Engineer: The target is an SCP-2 sterol transfer family protein from Jatrophihabitans endophyticus: MATVEECEDALHRLATRLSDNGEAAPRQARVRRTLSCTVRDLGVVFTGLLDDGKLTGIARASDPQAQVRLELGSDDLLELVDGSLRIGPALATGRVKVGAGVRDLLLLRSLL

The starting binder is a nanobody: EVQLVESGGGLVQTGGSLRLSCTASGSISSFDIMGWYRQVPGTQYELVAGILFGVLIAYEDSVKGRFTISRDNAKNTLYLQMNSLKPEDTGMYYCAGIEKGSNKFSWGQGTQVTVSS

Where do they meet?

Analyst: On a largely hydrophobic, mostly helical patch of the target that includes Ile87, Leu91, Val102, Leu105, Leu106 and Leu108, alongside the charged Arg109. All three binder CDRs and some framework residues take part. Numbering is sequential along each chain, not by an antibody scheme. Every structure and outcome here is a computed prediction, with nothing measured. Each step is compared with the parent sequence, the best design up to that point.

Engineer: Does mutating phenylalanine 105 to methionine in CDR3 make the binder less effective?

Analyst: No, it is predicted to be more effective, and this becomes the parent sequence. Both side chains rest against target Leu106, so the contacts don't explain the gain. Flexible methionine may simply fit more comfortably than a rigid ring.

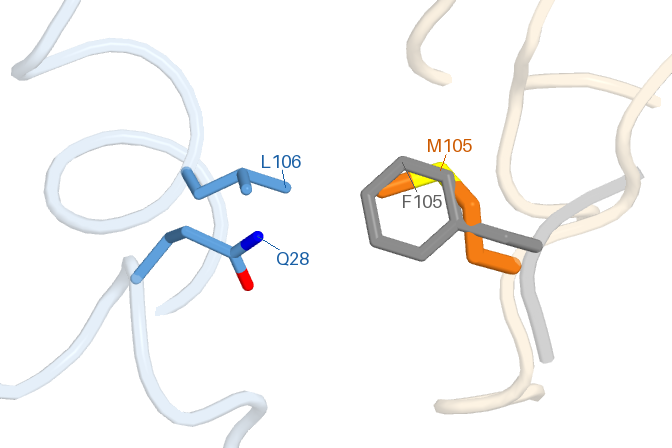
Phenylalanine 105 to methionine near target Gln28 and Leu106, with the old side chain gray, the new one orange and target residues blue. Here and below, any dashes link polar atoms that lie close in one sampled model; only those that persist from model to model count as bonds in the text.

Engineer: How does leucine 52 to glycine, in CDR2, affect recognition?

Analyst: Predicted recognition suffers badly. The leucine lies against target Leu108 and Arg109, whereas glycine only grazes target Leu105. Binder Phe53 picks up the abandoned contacts, but binder Asp32 and Ile33 stop packing against Arg109. Removing the side chain probably unsettles its neighbours too.

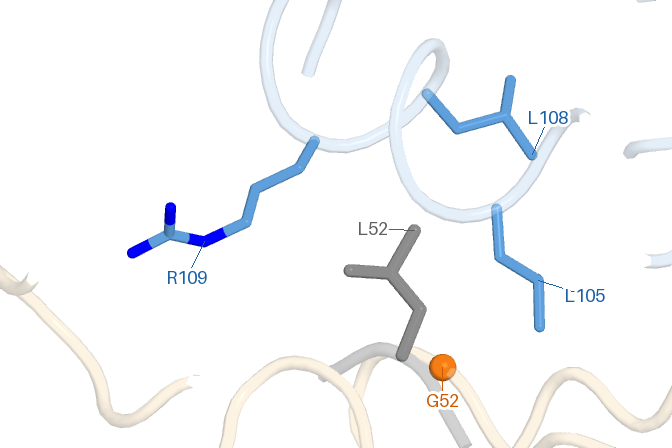
Leucine 52 to glycine, with target Leu105, Leu108 and Arg109.

Engineer: With phenylalanine 53 to leucine, also in CDR2, does the variant bind less or more avidly than the parent sequence?

Analyst: Far less avidly, by prediction. The ring nestles against target Ile87, Leu91 and Leu112, and leucine only brushes them. It is still hydrophobic, but apparently lacks the reach and breadth to cover this spot.

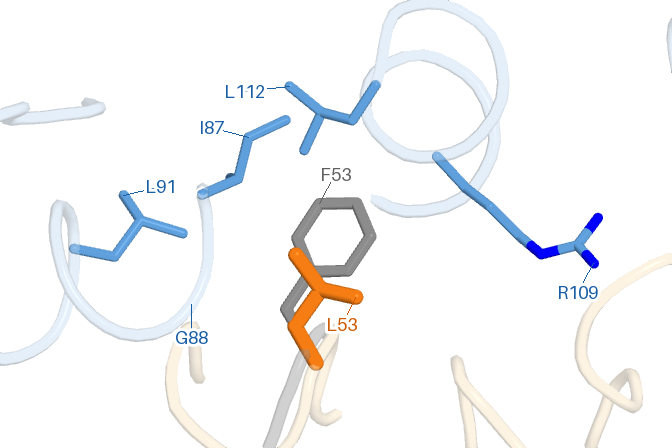
Phenylalanine 53 to leucine, with target Ile87, Leu91 and Leu112.

Engineer: Is isoleucine 33 to methionine in CDR1, together with phenylalanine 53 to leucine, a gain or a loss?

Analyst: A large predicted loss. Binder Met33 keeps the isoleucine's contacts with target Leu105, Leu106 and Arg109, while binder Leu53 holds only target Ile87. The mutation at 53 does badly alone, so this step says little about the methionine.

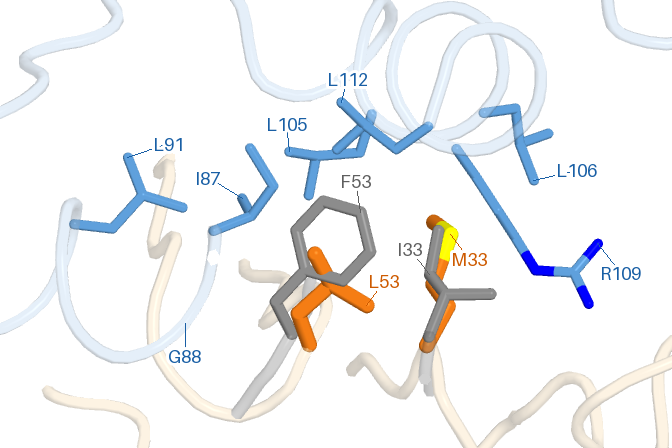
Isoleucine 33 to methionine and phenylalanine 53 to leucine, with target Ile87, Leu91, Leu105, Leu106 and Arg109.

Engineer: What's the verdict on glycine 50 to valine in CDR2?

Analyst: Unfavourable, with much weaker predicted binding. Glycine hardly touches target Val102 and Leu105, and valine presses against both. However, binder Ile33 loses target Leu105, binder Leu52 loses target Leu108, and binder Glu60 loses target Val102. The added bulk seems to push the surrounding contacts out of place.

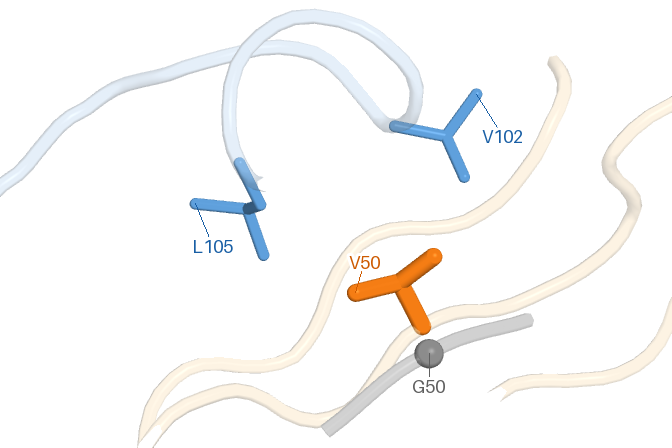
Glycine 50 to valine, with target Val102 and Leu105.

Engineer: Is glycine 50 to glutamate harmful or helpful to the complex?

Analyst: Very harmful, as modelled. No reliable binding arrangement emerges, so there are no new contacts to read. Glutamate would plausibly crowd the same space while burying a charge beside hydrophobic target Val102 and Leu105.

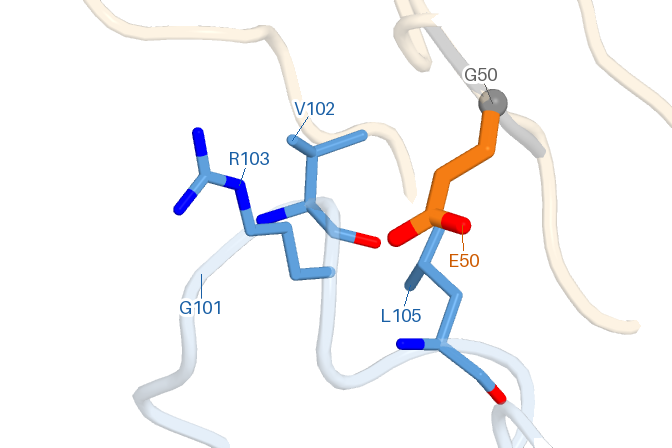
Glycine 50 to glutamate, laid onto the parent's pose, with target Val102, Arg103 and Leu105.

Engineer: Do glycine 50 to asparagine and tyrosine 59 to asparagine, both in CDR2, make the binder less effective?

Analyst: Yes, far less effective in the prediction, and again its placement is uncertain. Binder Tyr59 only skims target Val102 in the parent sequence. The blame can't be divided, though the result fits a shortage of room at 50.

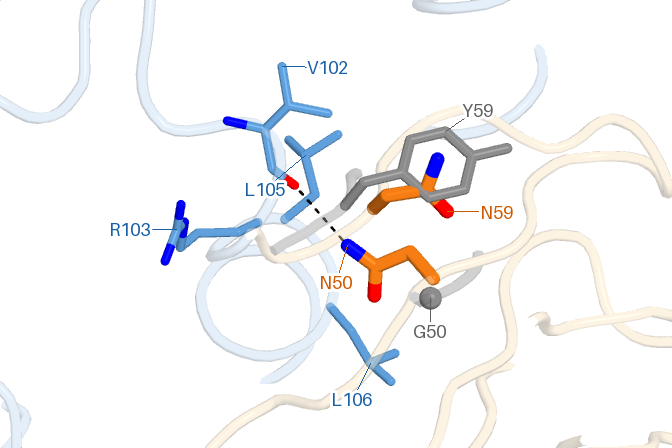
Glycine 50 to asparagine and tyrosine 59 to asparagine, with target Val102, Arg103, Leu105 and Leu106.

Engineer: What happens to recognition with isoleucine 33 to leucine plus isoleucine 98 to alanine in CDR3?

Analyst: Predicted recognition suffers. Binder Leu33 meets the same target residues as before, but Ala98 scarcely reaches target Arg109, which the isoleucine leans on. Binder Met105 also leaves target Leu106. Thinner packing may be the cause, though neither mutation is isolated.

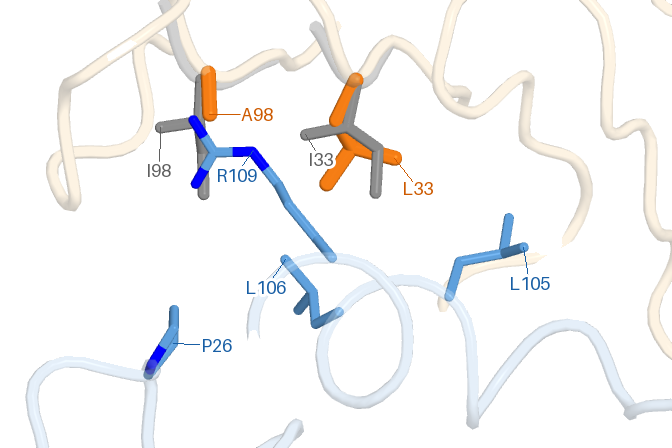
Isoleucine 33 to leucine and isoleucine 98 to alanine, with target Leu105, Leu106 and Arg109.

Engineer: With leucine 52 to methionine and asparagine 103 to threonine in CDR3, is binding less or more avid?

Analyst: It is expected to be much less avid. Binder Met52 still lies against target Leu108 and Arg109. Binder Asn103 hydrogen-bonds to the backbone of target Ala24, whereas threonine makes no lasting contact. The lost bond, the altered shape at 52, or both could be responsible.

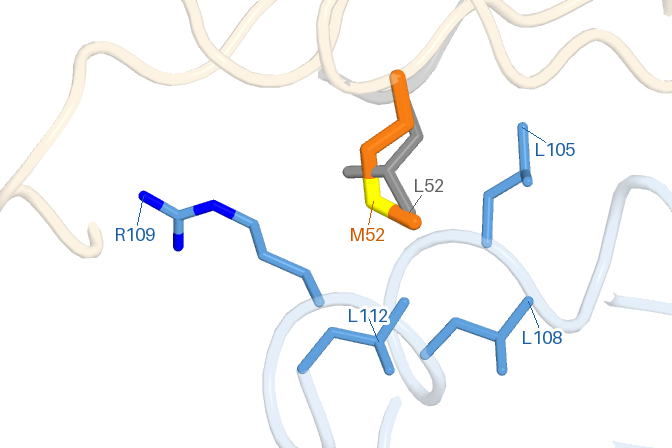
Leucine 52 to methionine, with target Leu105, Leu108, Arg109 and Leu112.

Engineer: Is glutamate 99 to tyrosine, in CDR3, a gain or a loss?

Analyst: A predicted loss. The hydrogen bond to target Arg109 survives, since it uses the binder's backbone. Elsewhere, binder Phe53 trades target Leu91 for Arg109, binder Ile98 trades Arg109 for target Leu106, and binder Leu56 loses target Leu105. The effect looks indirect, perhaps through loop shape or the removal of negative charge.

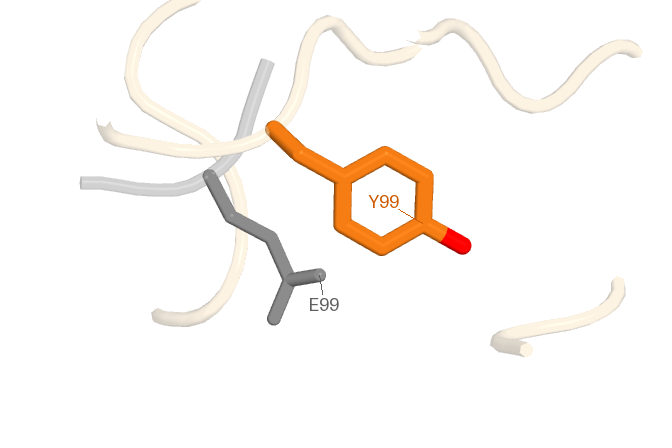
Glutamate 99 to tyrosine, with no target residue close enough to be drawn.

Engineer: What's the verdict on isoleucine 51 to phenylalanine with valine 55 to alanine, both in CDR2?

Analyst: Unfavourable, with far weaker computed binding. Binder position 51 goes from grazing target Leu105 to no steady contact, while Ala55 still touches target Leu91. Binder Leu56 and Ala58 both come off target Leu105, and a new salt bridge from binder Glu60 to target Arg103 doesn't compensate. Either mutation might be shifting the loop.

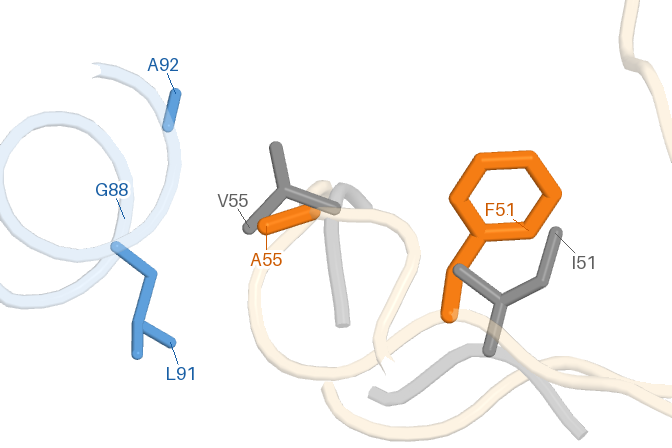
Isoleucine 51 to phenylalanine and valine 55 to alanine, with target Gly88, Leu91 and Ala92.

Engineer: Is valine 55 to aspartate harmful or helpful?

Analyst: It is predicted to be very harmful. Valine sits against target Leu91, whereas aspartate touches target Ala92 and leaves Leu91 to binder Leu56. A carboxylate probably pays to shed water on this nonpolar surface, with no charged partner in return.

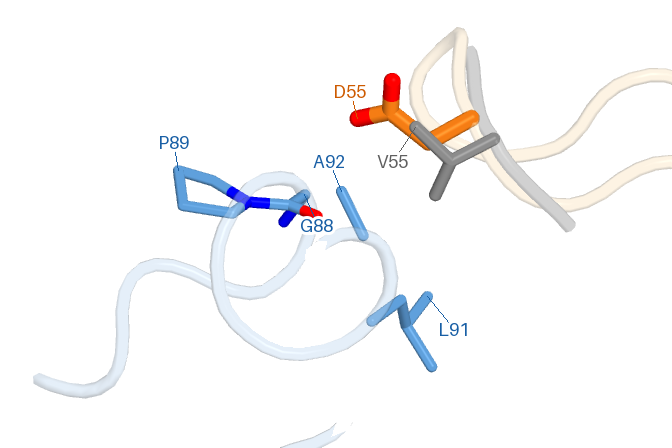
Valine 55 to aspartate, with target Leu91 and Ala92.

Engineer: Does leucine 52 to tryptophan make the binder less effective?

Analyst: Yes, much less, according to the prediction. Tryptophan keeps target Leu108 and Arg109 and adds target Ile87 and Leu112, so the contacts alone don't explain it. Binder Phe53 already covers those added residues, and the rings may compete for space. With glycine also doing poorly, this position seems to need a particular size and shape.

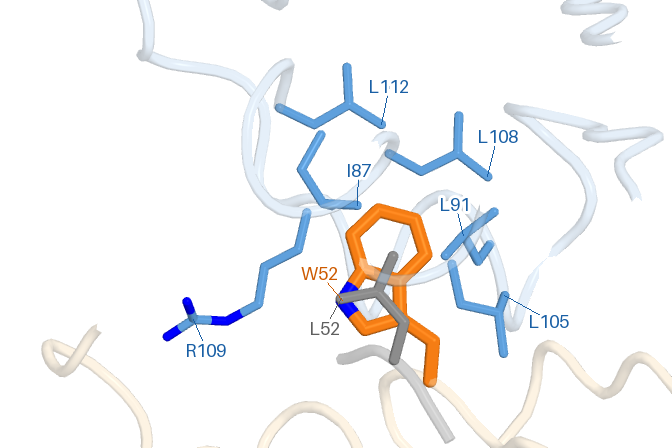
Leucine 52 to tryptophan, with target Ile87, Leu108, Arg109 and Leu112.

Engineer: How do isoleucine 33 to glutamine and isoleucine 98 to tryptophan affect recognition?

Analyst: Modelled recognition suffers. Binder Gln33 keeps the old contacts but puts a polar amide beside target Leu105 and Leu106. Binder Trp98 adds target Leu106 to its contact with Arg109, while binder Met105 loses Leu106 and binder Glu60 loses target Val102. Polarity, crowding or both may be the cost.

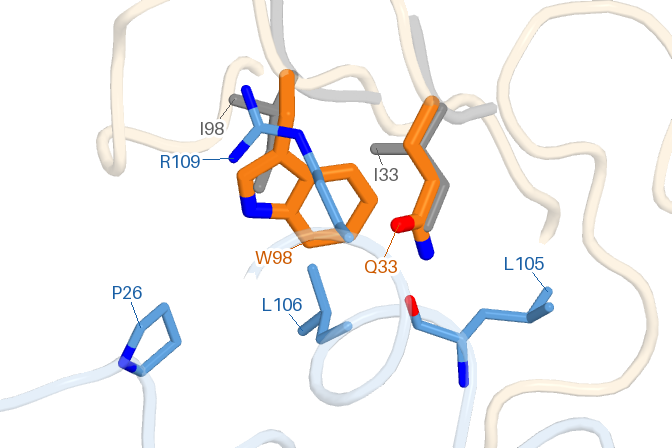
Isoleucine 33 to glutamine and isoleucine 98 to tryptophan, with target Leu105, Leu106 and Arg109.

Engineer: With leucine 56 to tryptophan in CDR2 and serine 102 to tyrosine in CDR3, does the variant bind less or more avidly?

Analyst: More avidly, by prediction, and both mutations enter the parent sequence. The leucine touches target Val98 and Leu105. Tryptophan keeps those, extends to target Ala100 and Leu108, and hydrogen-bonds to the backbone of Val98. Binder Tyr102 retains the serine's backbone hydrogen bond to target Arg109. Tryptophan's broad ring and NH donor offer the likelier explanation, but the mutations aren't tested apart.

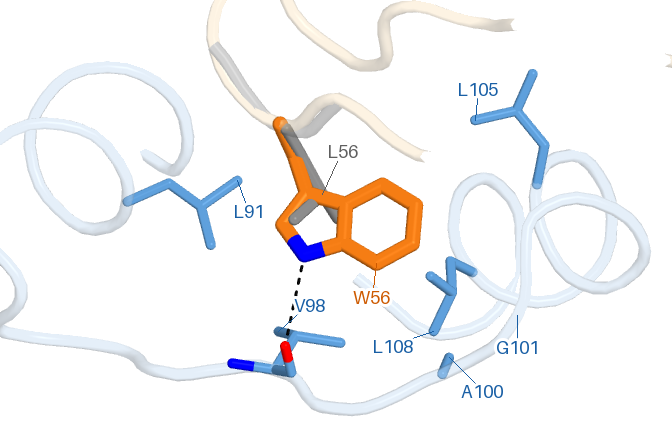
Leucine 56 to tryptophan, with target Val98, Ala100, Leu105 and Leu108.

Engineer: Is aspartate 32 to glycine in CDR1, with glycine 101 to alanine in CDR3, a gain or a loss?

Analyst: A large predicted loss, with no dependable placement on the target. In the parent sequence, binder Asp32 forms a salt bridge with target Arg109, which binder Gly101 only brushes. Removing that charge pair is a plausible cause, though alanine could also strain CDR3.

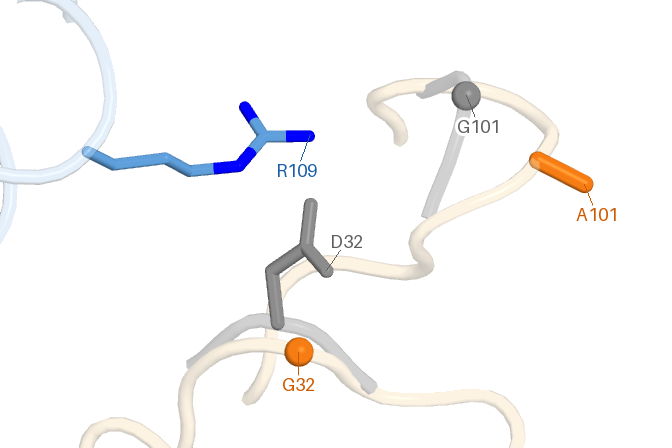
Aspartate 32 to glycine and glycine 101 to alanine, laid onto the parent's pose, with target Arg109.

Engineer: What's the verdict on tyrosine 59 to phenylalanine?

Analyst: Neutral. Predicted binding is essentially unchanged, and the parent sequence stays. Either ring only skims target Val102, so the hydroxyl appears to contribute little.

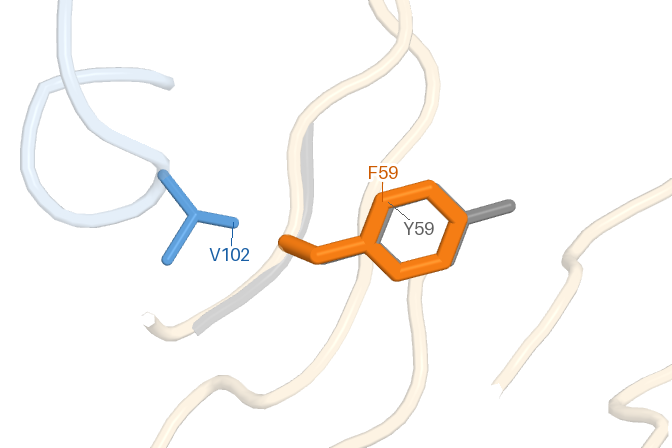
Tyrosine 59 to phenylalanine, with target Val102.

Engineer: Which design comes out best?

Analyst: The one carrying phenylalanine 105 to methionine, leucine 56 to tryptophan and serine 102 to tyrosine. Its interface is modelled confidently, and it is predicted to bind far better than the starting design.

Its sequence is: EVQLVESGGGLVQTGGSLRLSCTASGSISSFDIMGWYRQVPGTQYELVAGILFGVWIAYEDSVKGRFTISRDNAKNTLYLQMNSLKPEDTGMYYCAGIEKGYNKMSWGQGTQVTVSS

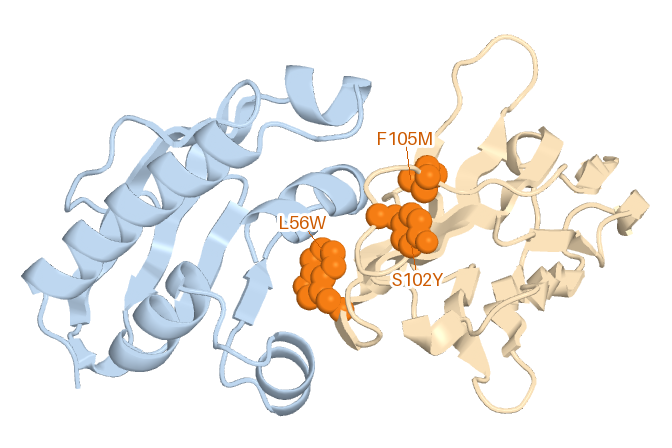
The whole final complex, with the target pale blue, the binder pale orange and side chains that differ from the start as orange spheres.

Engineer: What does this target want from a binder?

Analyst: The predictions favour closely fitted hydrophobic packing, with polar partners for target Arg109. In the binder's CDR2, that means leucine at 52 against target Leu108 and Arg109, phenylalanine at 53 over target Ile87, Leu91 and Leu112, a small nonpolar side chain like valine at 55, and glycine at 50. Tryptophan at 56, reaching target Val98 and Ala100, is favoured in combination with tyrosine at 102, and methionine at 105 suits target Leu106.

Around target Arg109, the best design keeps the binder's Asp32 salt bridge, packing from Ile33 and Ile98, and backbone hydrogen bonds from Glu99 and Tyr102, though the evidence for 32, 33 and 98 comes only from paired mutations.

The predictions disfavour filling binder position 50, greatly shrinking or enlarging 52, swapping the ring at 53 for leucine, putting a negative charge at 55, and placing tyrosine at 99. Extra contacts alone are a poor guide, since added bulk seems useful only where it leaves the neighbouring packing largely intact.